The target is a DUF4286 domain-containing protein from Porphyromonadaceae. Its binding site centers on a beta strand near the C-terminus and takes in neighboring strands, several loops and one face of a helix.

Target sequence: MILYNTTFVLAPSTEIDFLSFMREVYIPALKADVLVHTPRLHRITTQDKDANALSFALHFYAEGEPHLQDILSNTGLRIADLLVKRFGEQVLGFSTIMHEVE

The starting design is an 80-residue minibinder: STLPVDLFYGDAGRRYRIPFSVTRDSLRDVARLFRDLARAASTPGLRARIVQAGRDLLAQATTAFGEEERLPELLAVLAQ

In silico complex, binder last:
């Protein structure tokens, strides 16, 4: 399987609204895609409690590269666009693709 | 080994999506990319979030490549 991880970096003041959006819009959309396996959202704990940003990680698994491309081209594009429209500069995301190493 | 990355955020009403790849040989270029994006950010808050994202990505990439000893140098490049 392929791991797809998205790291979100957000203004601390947006935390409540971000988590509501993730729970009500973003994650339900992922779960509705039959190609998406086991989406999970985690808070990234830092040592600096007064940091200017909060970080979260959301990962899911796809069976293979064609399945991941299908997810990203449809569900992924839509929810990333919704997130940027909703939060503008308050939330930044970056996604990484991880493949099993032989 | 290659780590594909998709970076996205909004700035001044525009939406940005910046795909790129990270390899052992491109780590400094990636640090410079985040430095330049942070310098171009329209607000200090967004600049800080871009810097933090760059730090997080460089930490992930150096761990994935077994290049952890290079991280302080890369973070210094990002901070320029």
């Amino acid at each position: 399987m392929i791991l797809y991880n998205t790291t979100f970096v957000l203004a601390p003041s947006t935390e409540i609204d971000f988590l509501s959006f993730m729970r009500e819009v973003y994650i339900p959309a992922l779960k509705a895609d039959v190609l998406v396996h086991t989406p999970r959202l985690h808070r990234i704990t830092t040592q600096d409690k007064d940091a200017n940003a909060l970080s979260f990680a959301l990962h899911f698994y796809a069976e293979g590269e064609p399945h991941l491309q299908d997810i990203l081209s449809n569900t992924g594009l839509r929810i990333a666009d919704l997130l940027v429209k909703r939060f503008g500069e308050q939330v930044l995301g970056f996604s990484t693709i991880m493949h099993e190493v032989e | 080994s290659t780590l594909p990355v998709d970076l996205f955020y909004g700035d001044a009403g525009r939406r940005y999506r910046i795909p790129f790849s990270v390899t052992r040989d491109s780590l400094r270029d990636v640090a410079r990319l985040f430095r330049d994006l942070a310098r171009a950010a329209s607000t200090p808050g967004l600049r800080a979030r871009i810097v933090q994202a760059g730090r997080d990505l460089l930490a992930q990439a150096t761990t994935a490549f077994g290049e952890e000893e290079r991280l302080p140098e890369l973070l210094a490049v990002l901070a320029q």

All structures and binding effects described here come from computation, and none has been measured.

The binder's first strand pairs with the target through backbone hydrogen bonds, from D6 to target S95, F8 to target G93 and G10 to target G88. Its second helix lies over target L92 and F94, while R15 on its second strand forms a salt bridge with target D81. Each mutant is made from the best design so far, the incumbent, and compared with it.

The first substitution evaluated is D56T, and the mutant is predicted to bind about as tightly as the incumbent. In the second helix, threonine rests against target F94 just as aspartate does, suggesting that this contact needs no negative charge. D56 stays.

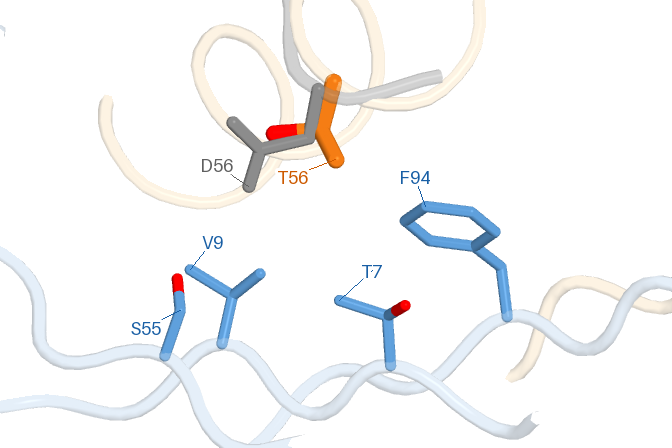
D56T, with the old side chain in gray, the new one in orange, and target T7, V9, S55 and F94 in blue. In every panel, a dashed line is a polar contact in that particular model; some don't hold up in repeat predictions, and the text doesn't count them.

For D56S, the computed verdict is neutral for binding. Serine also reaches target F94, so the position appears to accept several small polar side chains. The incumbent is unchanged.

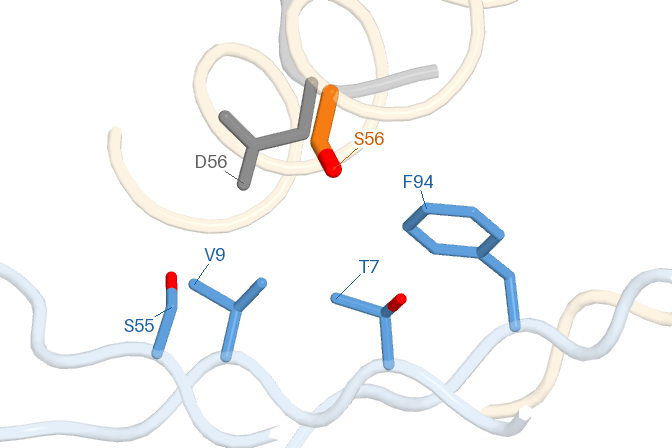
D56S beside target T7, V9, S55 and F94.

With L57Y, the binder is expected to bind far less avidly. Leucine in the second helix sits against target F94, whereas the mutant cannot be placed on the target with confidence. A bulky ring with a polar tip may not fit here, though there are no reliable contacts to confirm this. L57 is retained.

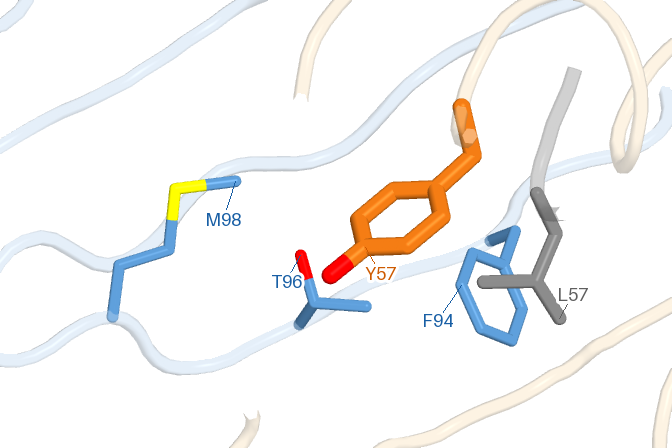
L57Y with target F94, T96 and M98.

Evaluating P4Q gives a binder modelled to be about as tight as the incumbent. Both residues touch target I97 from the first strand, and glutamine, which has the backbone NH that proline lacks, adds a backbone hydrogen bond to it. The salt bridge from binder R15 to target D81 is lost, perhaps offsetting that gain. P4 stays.

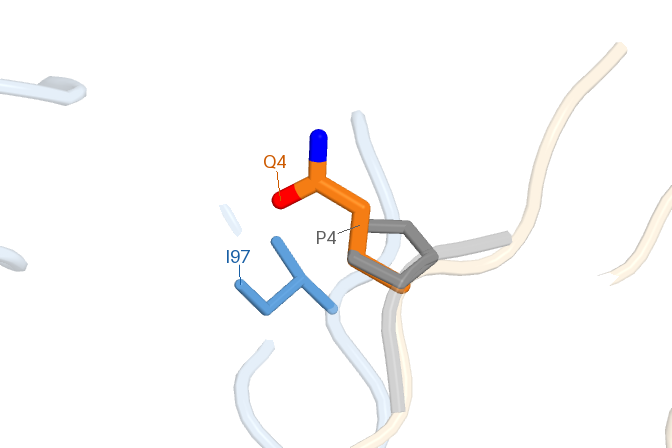
P4Q next to target I97.

The predicted verdict on I50F is stabilizing for binding. Both side chains meet target L92 from the second helix, but the larger ring may cover that leucine more fully. The surroundings shift too: binder R49 gains contact with target L92 and binder D56 with target T7, while binder L7 and A53 leave L92 and binder G10 loses its hydrogen bond to target G88. This mutant becomes the incumbent.

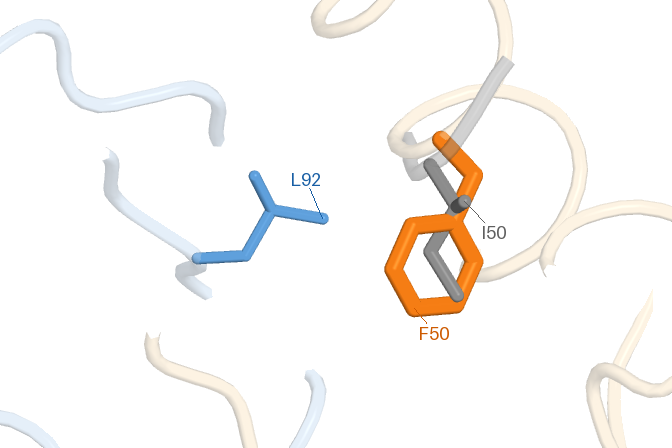
I50F next to target L92.

With Q60F, the model suggests weaker binding. In the incumbent, this second-helix glutamine hydrogen bonds to target T7 and leans on target F94. Phenylalanine gives up both and meets target T96 and M98 instead, while binder D56 also loses touch with T7. The new nonpolar contacts apparently do not repay those losses, and Q60 is kept.

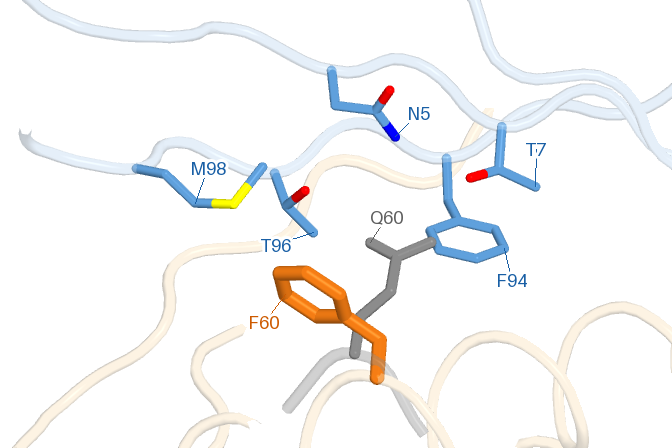
Q60F among target N5, T7, F94, T96 and M98.

Next under evaluation is F50Y, whose predicted affinity is about that of the incumbent. Either ring lies against target L92, and contacts elsewhere are both gained and lost. The hydroxyl seems to be tolerated without adding anything, so F50 remains.

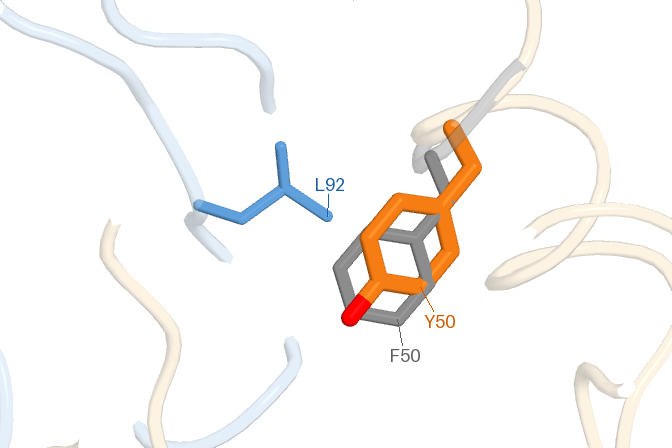
F50Y beside target L92.

For F8W, the computed effect on binding is stabilizing. Phenylalanine on the binder's first strand touches target T6 and G93. Tryptophan keeps the backbone pairing with G93, adds a further hydrogen bond to that residue's backbone, and spreads across target F8, L83, V84, V91 and L92. The larger indole probably fills the hydrophobic space between the target's helix and sheet better. W8 joins F50 in the incumbent.

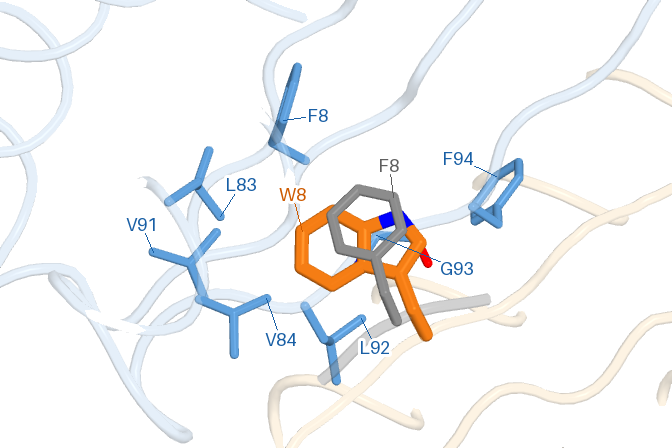
F8W among target F8, L83, V84, V91, L92, G93 and F94.

Carrying V5N, the binder is predicted to hold the target far less firmly. Valine in the first strand lies against target F94, and asparagine trades that contact for a hydrogen bond to the backbone of target I97. Binder L3 also leaves target T96, and binder W8 leaves target V91 and L92. Losing a nonpolar, strand-favoring residue may unsettle the whole strand, and V5 stays.

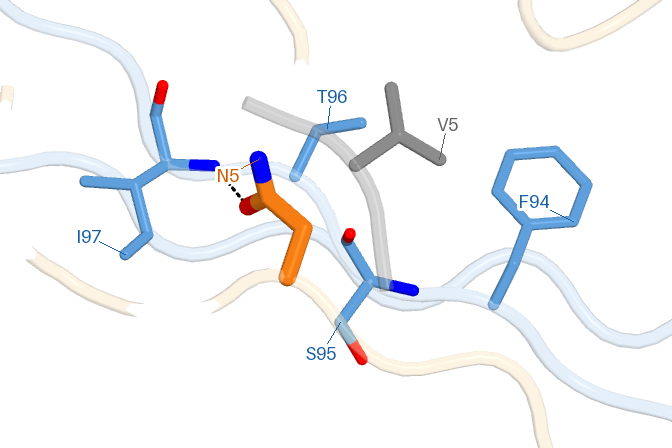
V5N alongside target F94, S95, T96 and I97.

When L57F is evaluated, the modelled result is a looser binder than the incumbent. The ring still meets target F94, but binder V5 no longer does, and binder W8 loses its extra hydrogen bond to target G93. Together with L57Y, this suggests that aromatic rings crowd a space suited to leucine, which is kept.

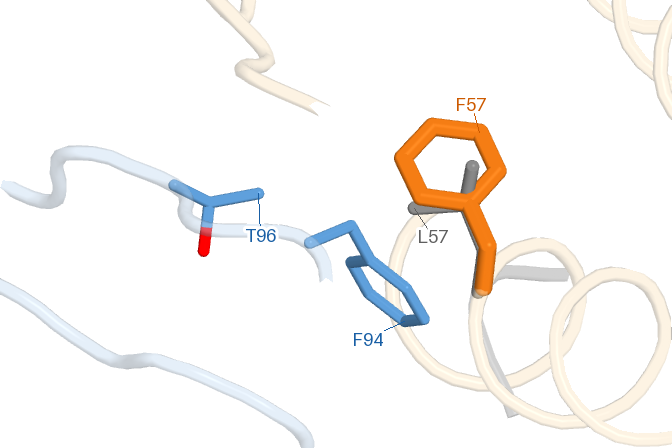
L57F with target F94 and T96.

On Y9V, the prediction is destabilizing for binding. Both residues contact target L92 from the first strand, and binder R15 even gains a contact with target A80, so the contacts do not readily explain the result. Tyrosine may simply cover more of the leucine. Y9 is retained.

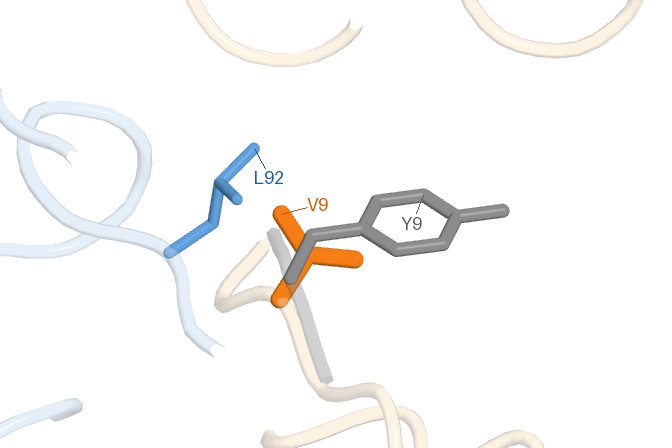
Y9V next to target L92.

With D6G, the binder is expected to bind much as before. This first-strand position hydrogen bonds to target S95 through its backbone, which glycine can also do. Binder W8 loses its extra hydrogen bond to target G93 at no evident net cost, hinting that this bond matters little. The incumbent keeps D6.

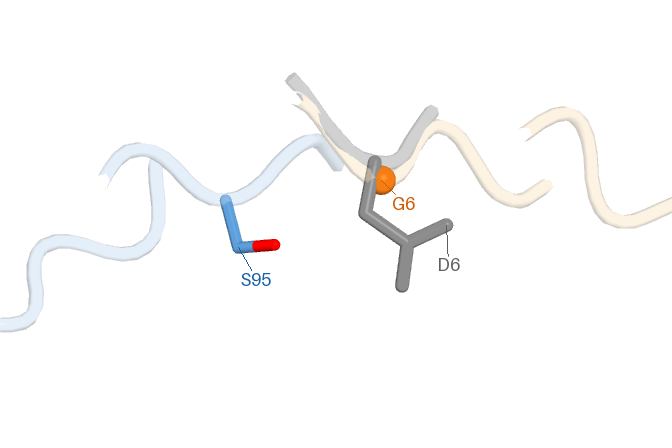
D6G beside target S95.

The substitution Y9D yields a far looser binder than the incumbent in the prediction. Where tyrosine lies against target L92, aspartate hardly reaches it. Binder W8 loses its contact with target V91 and its extra bond to target G93, and the salt bridge from binder R15 to target D81 disappears. A short, charged group is probably an even poorer partner for leucine than valine is. Y9 stays.

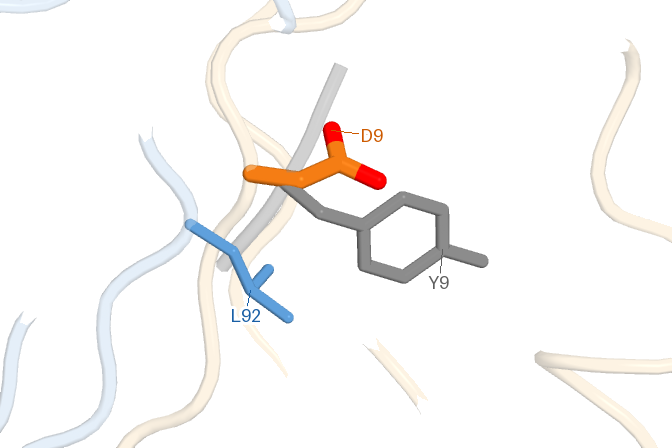
Y9D with target L92.

The computed verdict for L46H is destabilizing for binding. Leucine in the second helix only grazes target E89 and L92, whereas histidine contacts E89 and hydrogen bonds to it. However, binder W8 loses its contact with target V91 and its extra bond to target G93. That disturbance, or the cost of partly burying a polar ring, may outweigh the new bond. L46 is kept.

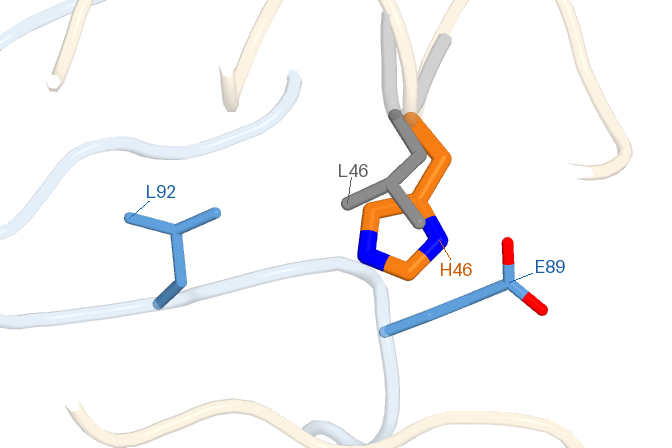
L46H near target E89 and L92.

With G10V, the binder is predicted to bind more avidly. Glycine in the first strand only brushes target E89, and its hydrogen bond to target G88 was already lost with I50F. Valine settles against both loop residues, and binder R49 gains a salt bridge to E89. Added packing, the charge pair and a stiffer strand could all contribute. V10 is carried forward.

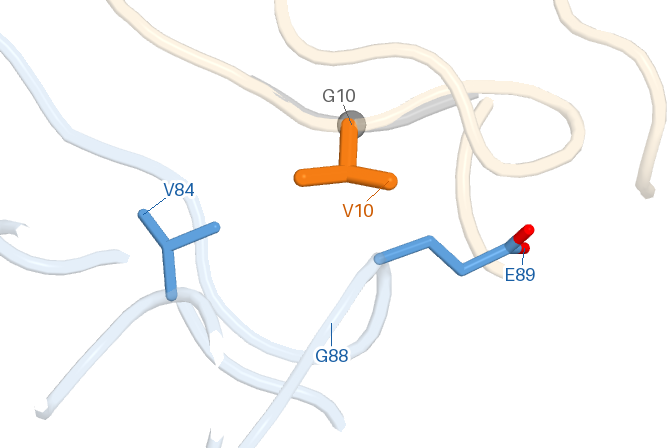
G10V with target V84, G88 and E89.

Evaluating P4N gives a mutant computed to bind about as tightly as the incumbent. Proline and asparagine both merely skim target S95, T96 and I97. As with P4Q, this edge of the interface seems fairly indifferent to the change, and P4 remains.

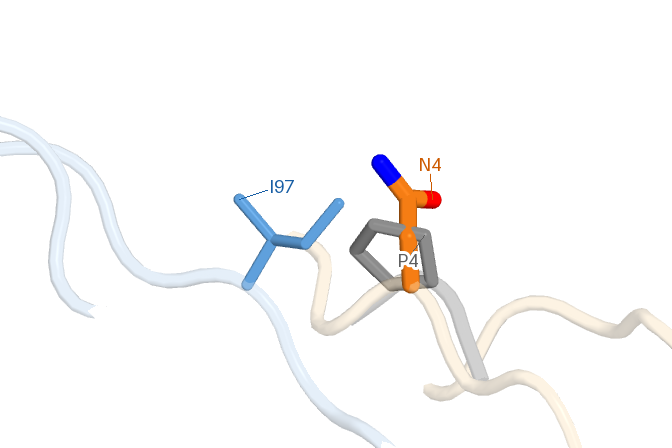
P4N next to target I97.

The best design overall is F8W/G10V/I50F, which has a confidently modelled interface and is predicted to bind far better than the starting design.

Its sequence is: STLPVDLWYVDAGRRYRIPFSVTRDSLRDVARLFRDLARAASTPGLRARFVQAGRDLLAQATTAFGEEERLPELLAVLAQ

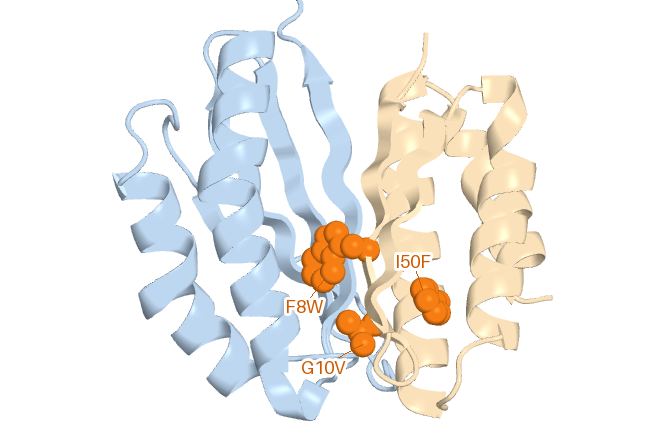
The whole final complex, with the target in pale blue, the binder in pale orange and the side chains of F8W/G10V/I50F as orange spheres.

Against this target, the predictions favor a binder strand that pairs with the backbone at target G93 and S95, backed by a helix that helps cover target L92 and F94. On the binder, they favor tryptophan at position 8 for the hydrophobic patch between helix and sheet, valine over glycine at position 10 against the loop, and aromatic rings around target L92: tyrosine at 9, and phenylalanine or tyrosine at 50. Around target F94 they prefer the modest aliphatic side chains of binder V5 and L57. Polar contacts border this core, with binder Q60 reaching target T7, binder R49 target E89 and binder R15 target D81, although neither arginine is tested by substitution.

Binder positions 4, 6 and 56 tolerate the substitutions tried. The predictions argue against aromatic rings at 57, phenylalanine at 60, asparagine at 5, histidine at 46, and valine or especially aspartate at 9. In these models, a new hydrogen bond does not make up for disturbed hydrophobic packing along the paired strand.